# Replacements in an antibody Fv modelled against a DnaA C-terminal domain-containing protein

The target was the chromosomal replication initiator DnaA C-terminal domain-containing protein of Desulfosarcina ovata.

Target sequence: MSTNTRELYTFERMIEQVSEHFGISIANILFPGKHPQRVKARSVAAYLAVKRLGMDGTTVGRRMGVGQSTISRAVTREEKIMRELDISFP

Starting Fv, numbered sequentially along each chain: VH: EVQLVQSGAEVKKPGASVKVSCKASGYTDTYDWMHWVRQAPGQGLEWIGGIFLDSGNAKYRRKFQGRVTMTADTSTSTVYMELSSLRSEDTAVYYCTRDPGDRPNTGLAYWGQGTLVTVSS VL: DVQVTQSPSSLSASVGDRVTITCRSSQSNPELLAYITYSWYLHKPGKAPQLLIYGDSNRASGVPDRFSGSGSGTDFTLTISSLQPEDFATYYCLQNYLQRFTFGQGTKVEIK

Every effect and structure reported here rests on computational prediction rather than measurement.

## Heavy-chain Tyr52 and Leu59, light-chain Arg34

Heavy-chain phenylalanine 52 to tyrosine and lysine 59 to leucine, with light-chain alanine 34 to arginine, gave much weaker predicted binding than the starting design, which remained the running best. Originally, heavy-chain Phe52 lay against target Glu20, heavy-chain Lys59 hydrogen-bonded to target His21, and light-chain Ala34 touched target Lys40. The mutant could not be placed reliably. Leucine cannot form a side-chain hydrogen bond, and arginine may repel the target lysine, but neither effect was isolated.

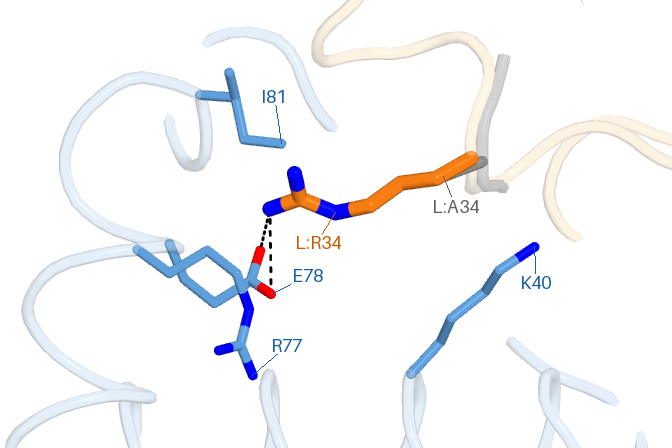
Light-chain alanine 34 to arginine near target Lys40, Arg77, Glu78 and Ile81, with the old side chain gray, the new one orange and target residues blue. Dashes in these pictures mark polar contacts in a single prediction; the discussion ignores those that don't recur across predictions.

## Heavy-chain Arg31 and Leu52, light-chain Ile100

Combining heavy-chain tyrosine 31 to arginine and phenylalanine 52 to leucine with light-chain arginine 100 to isoleucine was predicted to be severely damaging, and the mutant was dropped. Heavy-chain Tyr31 had contacted target Glu16 and Ile26, while light-chain Arg100 formed a salt bridge with target Asp86. No dependable pose emerged. Losing that charge pair, or the ring against target Glu20, may have contributed.

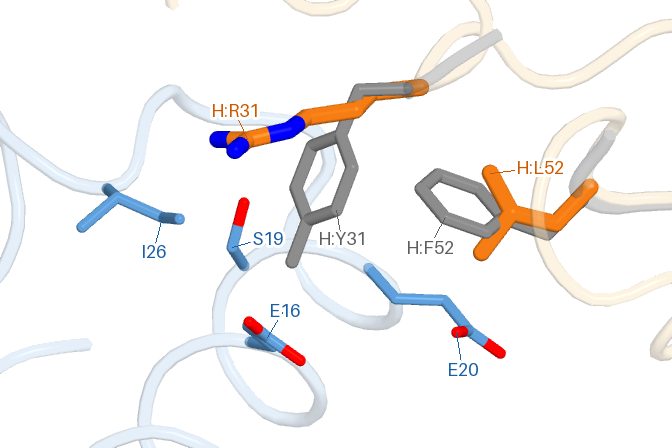
Heavy-chain tyrosine 31 to arginine and phenylalanine 52 to leucine, overlaid on the earlier pose near target Glu16, Ser19, Glu20 and Ile26.

## Light-chain Asp34 and Tyr99

The mutant with light-chain alanine 34 to aspartate and glutamine 99 to tyrosine greatly underperformed in silico and was discarded. The alanine had rested on target Lys40, and the glutamine only grazed target residues 20 to 23. Although aspartate could in principle pair with lysine, the mutant's placement was too uncertain for contacts to explain the result.

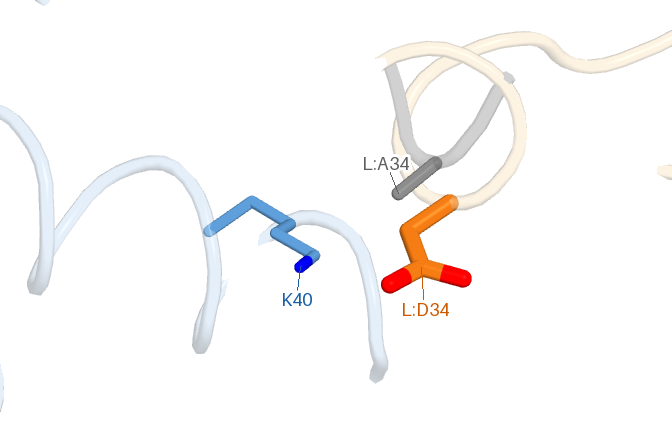
Light-chain alanine 34 to aspartate, overlaid on the earlier pose beside target Lys40.

## Heavy-chain Asp55 and Asn103

Heavy-chain serine 55 to aspartate and arginine 103 to asparagine were together predicted to diminish binding sharply, and neither was kept. The serine had hydrogen-bonded to target Glu20, whereas the arginine only brushed target Gly23. The new contacts were unresolved, but replacing a hydrogen-bond donor with a carboxylate beside a glutamate plausibly introduced repulsion.

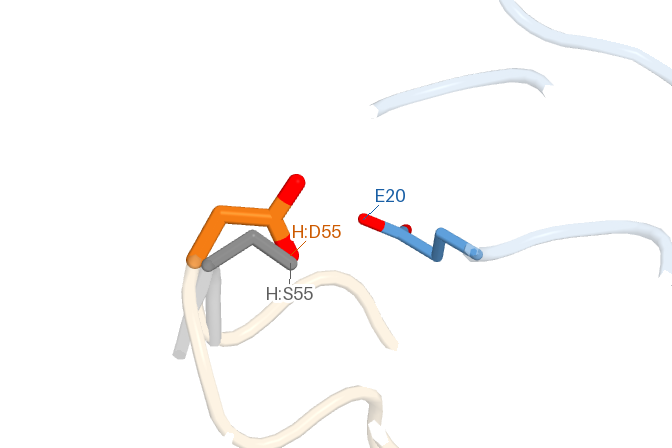
Heavy-chain serine 55 to aspartate, overlaid on the earlier pose beside target Glu20.

## Heavy-chain Gly55, Asp57 and Leu101

With heavy-chain serine 55 to glycine, asparagine 57 to aspartate and glycine 101 to leucine, predicted binding was far weaker, leaving the running best unchanged. Heavy-chain Ser55 and Asn57 had both hydrogen-bonded to target Glu20, while heavy-chain Gly101 had no consistent target contact. The mutant lacked a reliable pose, possibly because the target carboxylate had lost two donors and gained an acidic neighbour.

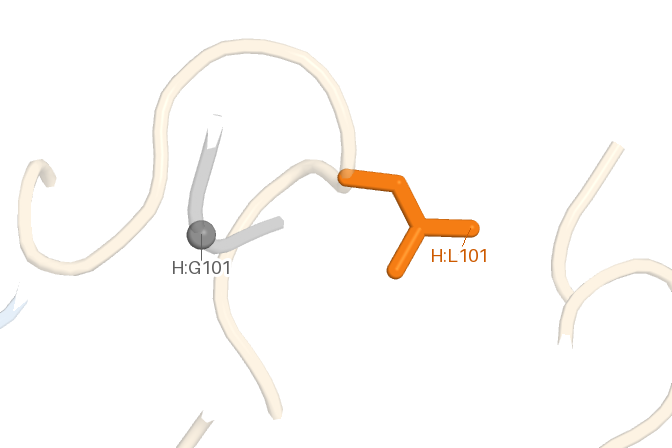
Heavy-chain glycine 101 to leucine, overlaid on the earlier pose, with no target residue near enough to draw.

## Heavy-chain Gly55

On its own, heavy-chain serine 55 to glycine underperformed the running best in silico and was not retained. Glycine removed the hydroxyl that had bonded to target Glu20 and may also have loosened the loop, although the complex could not be modelled confidently. The decline was smaller than in the preceding mutant, suggesting that one or both of the other replacements there added a cost.

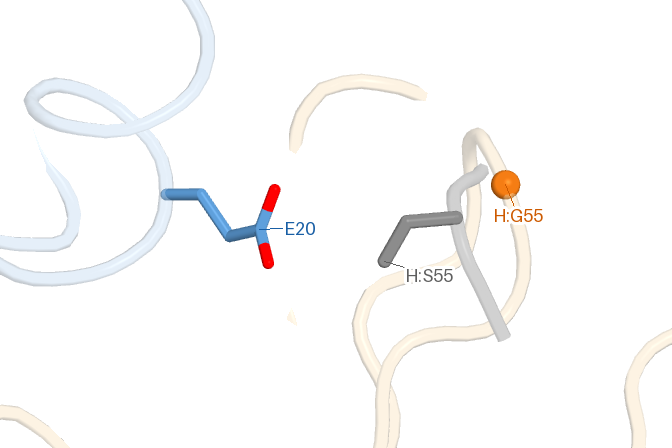
Heavy-chain serine 55 to glycine beside target Glu20.

## Heavy-chain Lys52, light-chain Lys29

Heavy-chain phenylalanine 52 to lysine plus light-chain asparagine 29 to lysine was predicted to be highly damaging and was set aside. The phenylalanine had lain against target Glu20, and the asparagine had hydrogen-bonded to target Glu84. No trustworthy arrangement was found for the mutant. Positive charges near these glutamates apparently could not substitute for the original packing and hydrogen bonding.

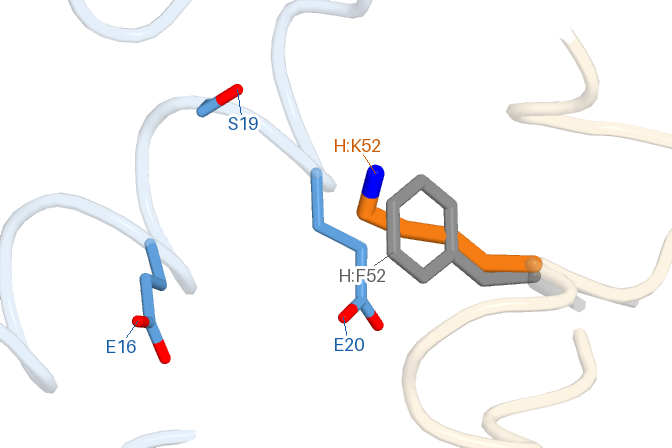
Heavy-chain phenylalanine 52 to lysine, overlaid on the earlier pose near target Glu16, Ser19 and Glu20.

## Heavy-chain Ile104

Heavy-chain proline 104 to isoleucine was predicted to boost binding, and this mutant became the running best. The proline, in CDR-H3, had rested against target His35, whereas isoleucine only skimmed target Gly23 and Asn28. The new bonds came from neighbouring heavy-chain Arg103, which hydrogen-bonded to target Ser19 and the Ile24 backbone and paired backbone to backbone with target Ser25. Light-chain Tyr97 lost its bond to the backbone of target Glu84. Removing proline's ring constraint may have let the loop align with this stretch of the target.

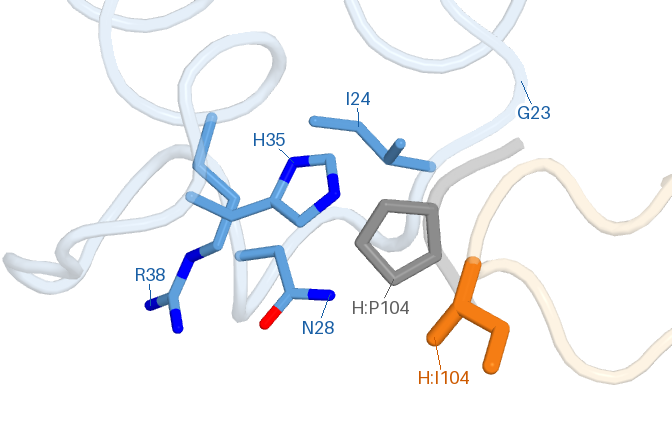
Heavy-chain proline 104 to isoleucine near target Gly23, Ile24, Asn28, His35 and Arg38.

## Heavy-chain His103, light-chain Tyr98 and Lys100

Heavy-chain arginine 103 to histidine, with light-chain leucine 98 to tyrosine and arginine 100 to lysine, underperformed the new running best by a wide margin in silico and was dropped. All three sites had been engaged: the heavy-chain arginine with target Ser19, Ile24 and Ser25, the leucine with target Phe22 and Ile87, and the light-chain arginine with target Asp86. Tyrosine may have crowded a hydrophobic contact, but the pose was uncertain and the effects were inseparable.

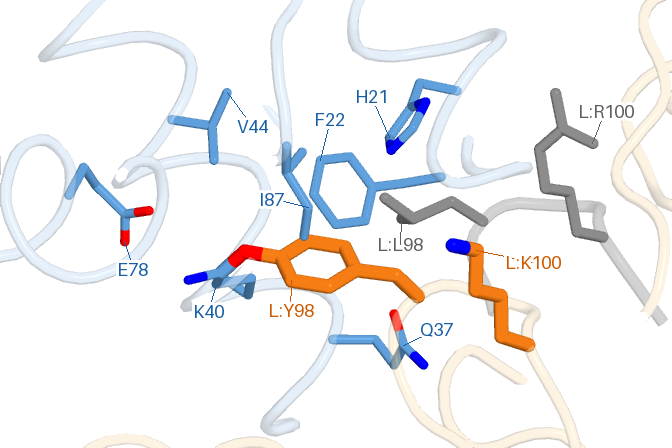
Light-chain leucine 98 to tyrosine and arginine 100 to lysine, with target residues including His21, Phe22 and Ile87.

## Light-chain Ile98

Light-chain leucine 98 to isoleucine alone made predicted binding much weaker, so leucine was retained. It had sat against target Phe22 and Ile87, and the mutant had no well-defined placement. Because these isomers are similar in size and hydrophobicity, the result suggested a requirement for shape, with branching next to the backbone fitting poorly.

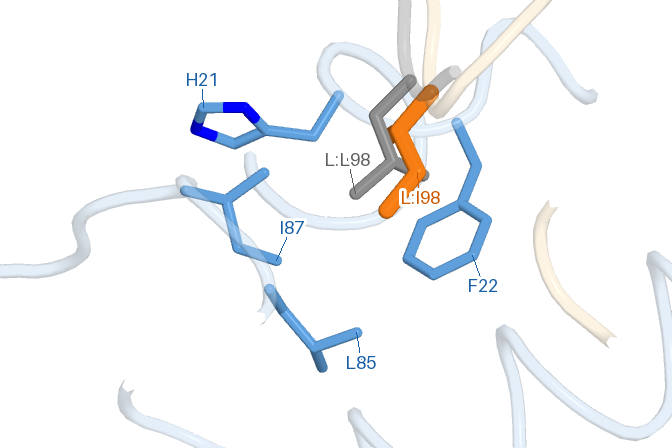
Light-chain leucine 98 to isoleucine near target His21, Phe22, Leu85 and Ile87.

## Heavy-chain Arg31, Ser102 and Asp103

Heavy-chain tyrosine 31 to arginine, aspartate 102 to serine and arginine 103 to aspartate were jointly predicted to be strongly advantageous, and all three entered the running best. Whereas the tyrosine had by then made only marginal contacts, heavy-chain Arg31 hydrogen-bonded to target Ser19 and the Glu16 backbone and lay against target Ile26. Heavy-chain Asp103 gave up the bonds to target Ser19 and Ile24, kept the backbone pairing with target Ser25, and bonded through its backbone to target Asn28. Heavy-chain position 102 had no persistent target contact before or after.

Elsewhere, heavy-chain Asn57 and Ile104 gained packing against target Glu20 and His35, respectively, and light-chain Ala34 lost a backbone bond to target Gln37. Arginine's reach and hydrogen-bond donors may suit the acidic target helix, but the same replacement had appeared in an earlier mutant that fared poorly, and the gain could be assigned only to the combination.

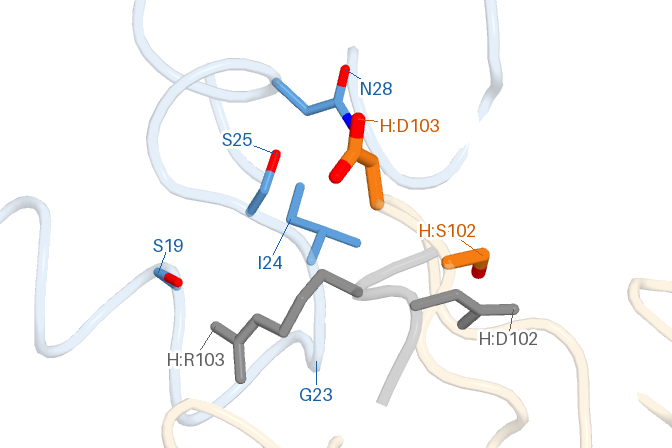
Heavy-chain arginine 103 to aspartate and aspartate 102 to serine, with target Ser19, Gly23, Ile24, Ser25 and Asn28.

## Light-chain Phe35 and Phe97

The mutant carrying light-chain tyrosine 35 to phenylalanine and tyrosine 97 to phenylalanine outperformed the running best in silico and replaced it. Light-chain Phe35 lacked the former hydrogen bond to target Glu78 but stayed against target Phe22, Lys40, Val44, Ile81 and Leu85. Light-chain position 97 exchanged packing and a hydrogen bond at target Asp86 for contact with target Leu85.

Light-chain Ala34 regained its bond to target Gln37 while losing contact with target Lys40. Packing also lapsed between heavy-chain Asn57 and target Glu20, and between light-chain Leu32 and target Glu84. The two hydroxyls appeared dispensable, perhaps because plain rings suit this largely hydrophobic surface, though neither replacement was tested alone.

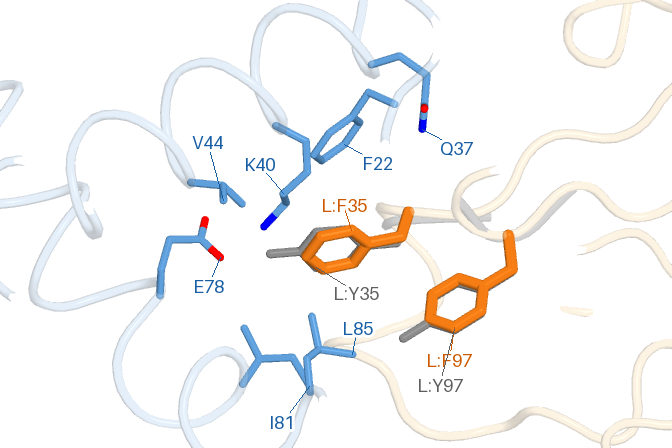
Light-chain tyrosines 35 and 97 to phenylalanine, with target residues including Phe22, Val44, Glu78, Ile81 and Leu85.

## Heavy-chain Ile103

Heavy-chain aspartate 103 to isoleucine was predicted to diminish binding and was not carried forward. In the running best, the aspartate bonded to target Asn28 through both side chain and backbone, and paired with the backbone of target Ser25. Isoleucine touched target Asn28 and kept the backbone bond to it, but lost the other bonds. Nonpolar contact seemed a poor substitute at this polar site.

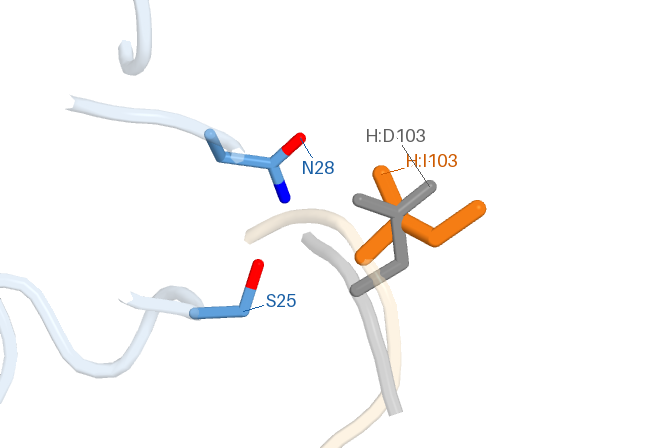
Heavy-chain aspartate 103 to isoleucine beside target Ser25 and Asn28.

## Heavy-chain Ser105, light-chain Val31 and Val32

After heavy-chain asparagine 105 to serine, with light-chain glutamate 31 to valine and leucine 32 to valine, predicted binding was weaker, and the running best stood. The serine, like the asparagine, only brushed target Gly23 and Ile24, and light-chain Val31 preserved contact with target Ile81. Light-chain Val32, however, lost the leucine's contacts with target Ile81 and Leu85, and light-chain Ala34 lost its bond to target Gln37. Valine may have been too short to stand in for leucine.

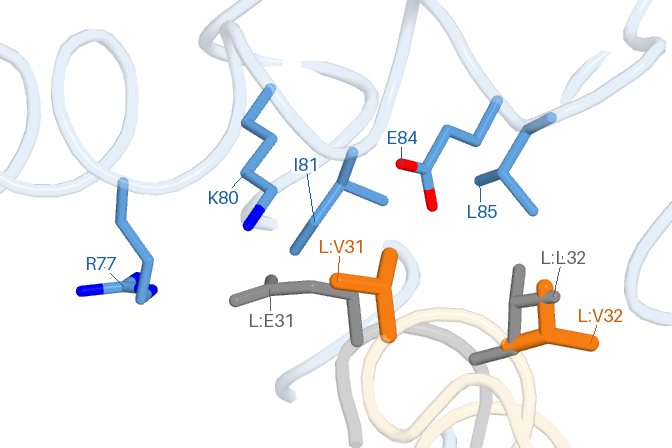
Light-chain glutamate 31 and leucine 32 to valine, with target residues including Lys80, Ile81, Glu84 and Leu85.

## Light-chain Ile31

Light-chain glutamate 31 to isoleucine was predicted to be damaging, so glutamate stayed. Both side chains touched target Ile81, but in the mutant light-chain Leu32 no longer did. Here and with valine, a β-branched residue may have disturbed the loop. Charge could also have mattered, since the glutamate had formed a salt bridge with target Lys80 in the starting design.

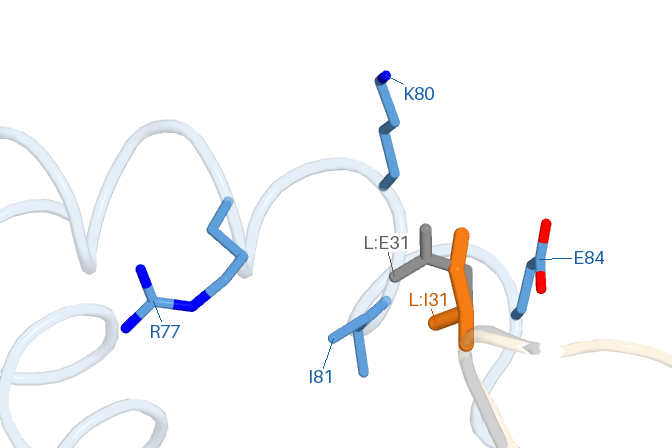
Light-chain glutamate 31 to isoleucine near target Arg77, Lys80, Ile81 and Glu84.

## Heavy-chain Tyr31, light-chain Tyr32 and Ile98

Heavy-chain arginine 31 to tyrosine, with light-chain leucine 32 to tyrosine and leucine 98 to isoleucine, heavily underperformed in silico and was discarded. The contacts explained little. Heavy-chain Tyr31 kept the bonds to target Glu16 and Ser19, and both new light-chain residues kept their hydrophobic partners, although light-chain Ala34 lost its bond to target Gln37. Light-chain Ile98, now also touching target His21, was a plausible cause given its earlier effect alone.

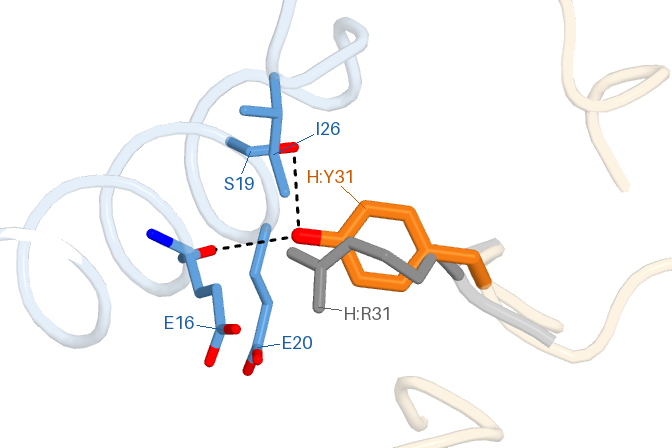
Heavy-chain arginine 31 to tyrosine near target Glu16, Ser19, Glu20 and Ile26.

## Heavy-chain Met31 and Leu105, light-chain Asn97

Heavy-chain arginine 31 to methionine and asparagine 105 to leucine, with light-chain phenylalanine 97 to asparagine, were predicted to diminish binding greatly and were not kept. The mutant could not be positioned with confidence. Methionine lacks the donors with which arginine could bond to target Glu16 and Ser19, and asparagine offers little nonpolar surface to target Leu85, so either may have contributed. Heavy-chain Asn105 had made only glancing contacts.

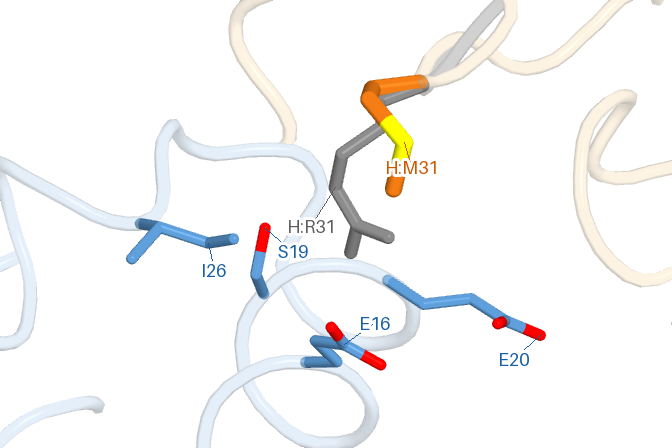
Heavy-chain arginine 31 to methionine, overlaid on the earlier pose near target Glu16, Ser19, Glu20 and Ile26.

## The retained replacements and what the predictions favored

The best design overall carried heavy-chain Arg31, Ser102, Asp103 and Ile104 with light-chain Phe35 and Phe97. Its predicted binding was far stronger than that of the starting design, and its interface was modelled with confidence.

Final sequence: VH: EVQLVQSGAEVKKPGASVKVSCKASGYTDTRDWMHWVRQAPGQGLEWIGGIFLDSGNAKYRRKFQGRVTMTADTSTSTVYMELSSLRSEDTAVYYCTRDPGSDINTGLAYWGQGTLVTVSS VL: DVQVTQSPSSLSASVGDRVTITCRSSQSNPELLAFITYSWYLHKPGKAPQLLIYGDSNRASGVPDRFSGSGSGTDFTLTISSLQPEDFATYYCLQNFLQRFTFGQGTKVEIK

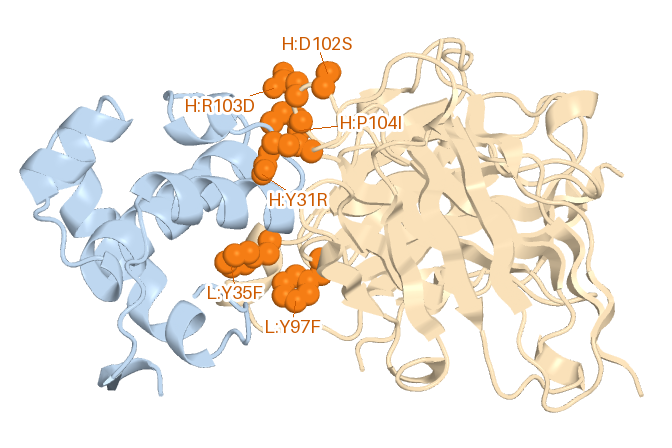
The whole final complex, with the target pale blue, the binder pale orange and side chains that differ from the start as orange spheres.

On the heavy chain, the predictions favored hydrogen-bond donors facing the target helix from Glu16 to His21. Heavy-chain Arg31 served target Glu16 and Ser19, heavy-chain Lys59 served target His21, and heavy-chain Ser55 and Asn57, alongside the aromatic Trp33 and Phe52, surrounded target Glu20. In CDR-H3, they favored isoleucine over proline at 104 and a polar residue at 103 whose backbone paired with target Ser25.

On the light chain, they favored closely fitting hydrophobic side chains, Leu32, Phe35, Phe97 and Leu98, over the target patch formed by Phe22, Val44, Ile81, Leu85 and Ile87.

Single replacements argued against glycine at heavy-chain 55 and against isoleucine at heavy-chain 103, light-chain 31 and especially light-chain 98. Less directly, the combined mutants argued against placing acids beside target Glu20, replacing heavy-chain Phe52, putting a charge at light-chain 34 or shortening light-chain Leu32.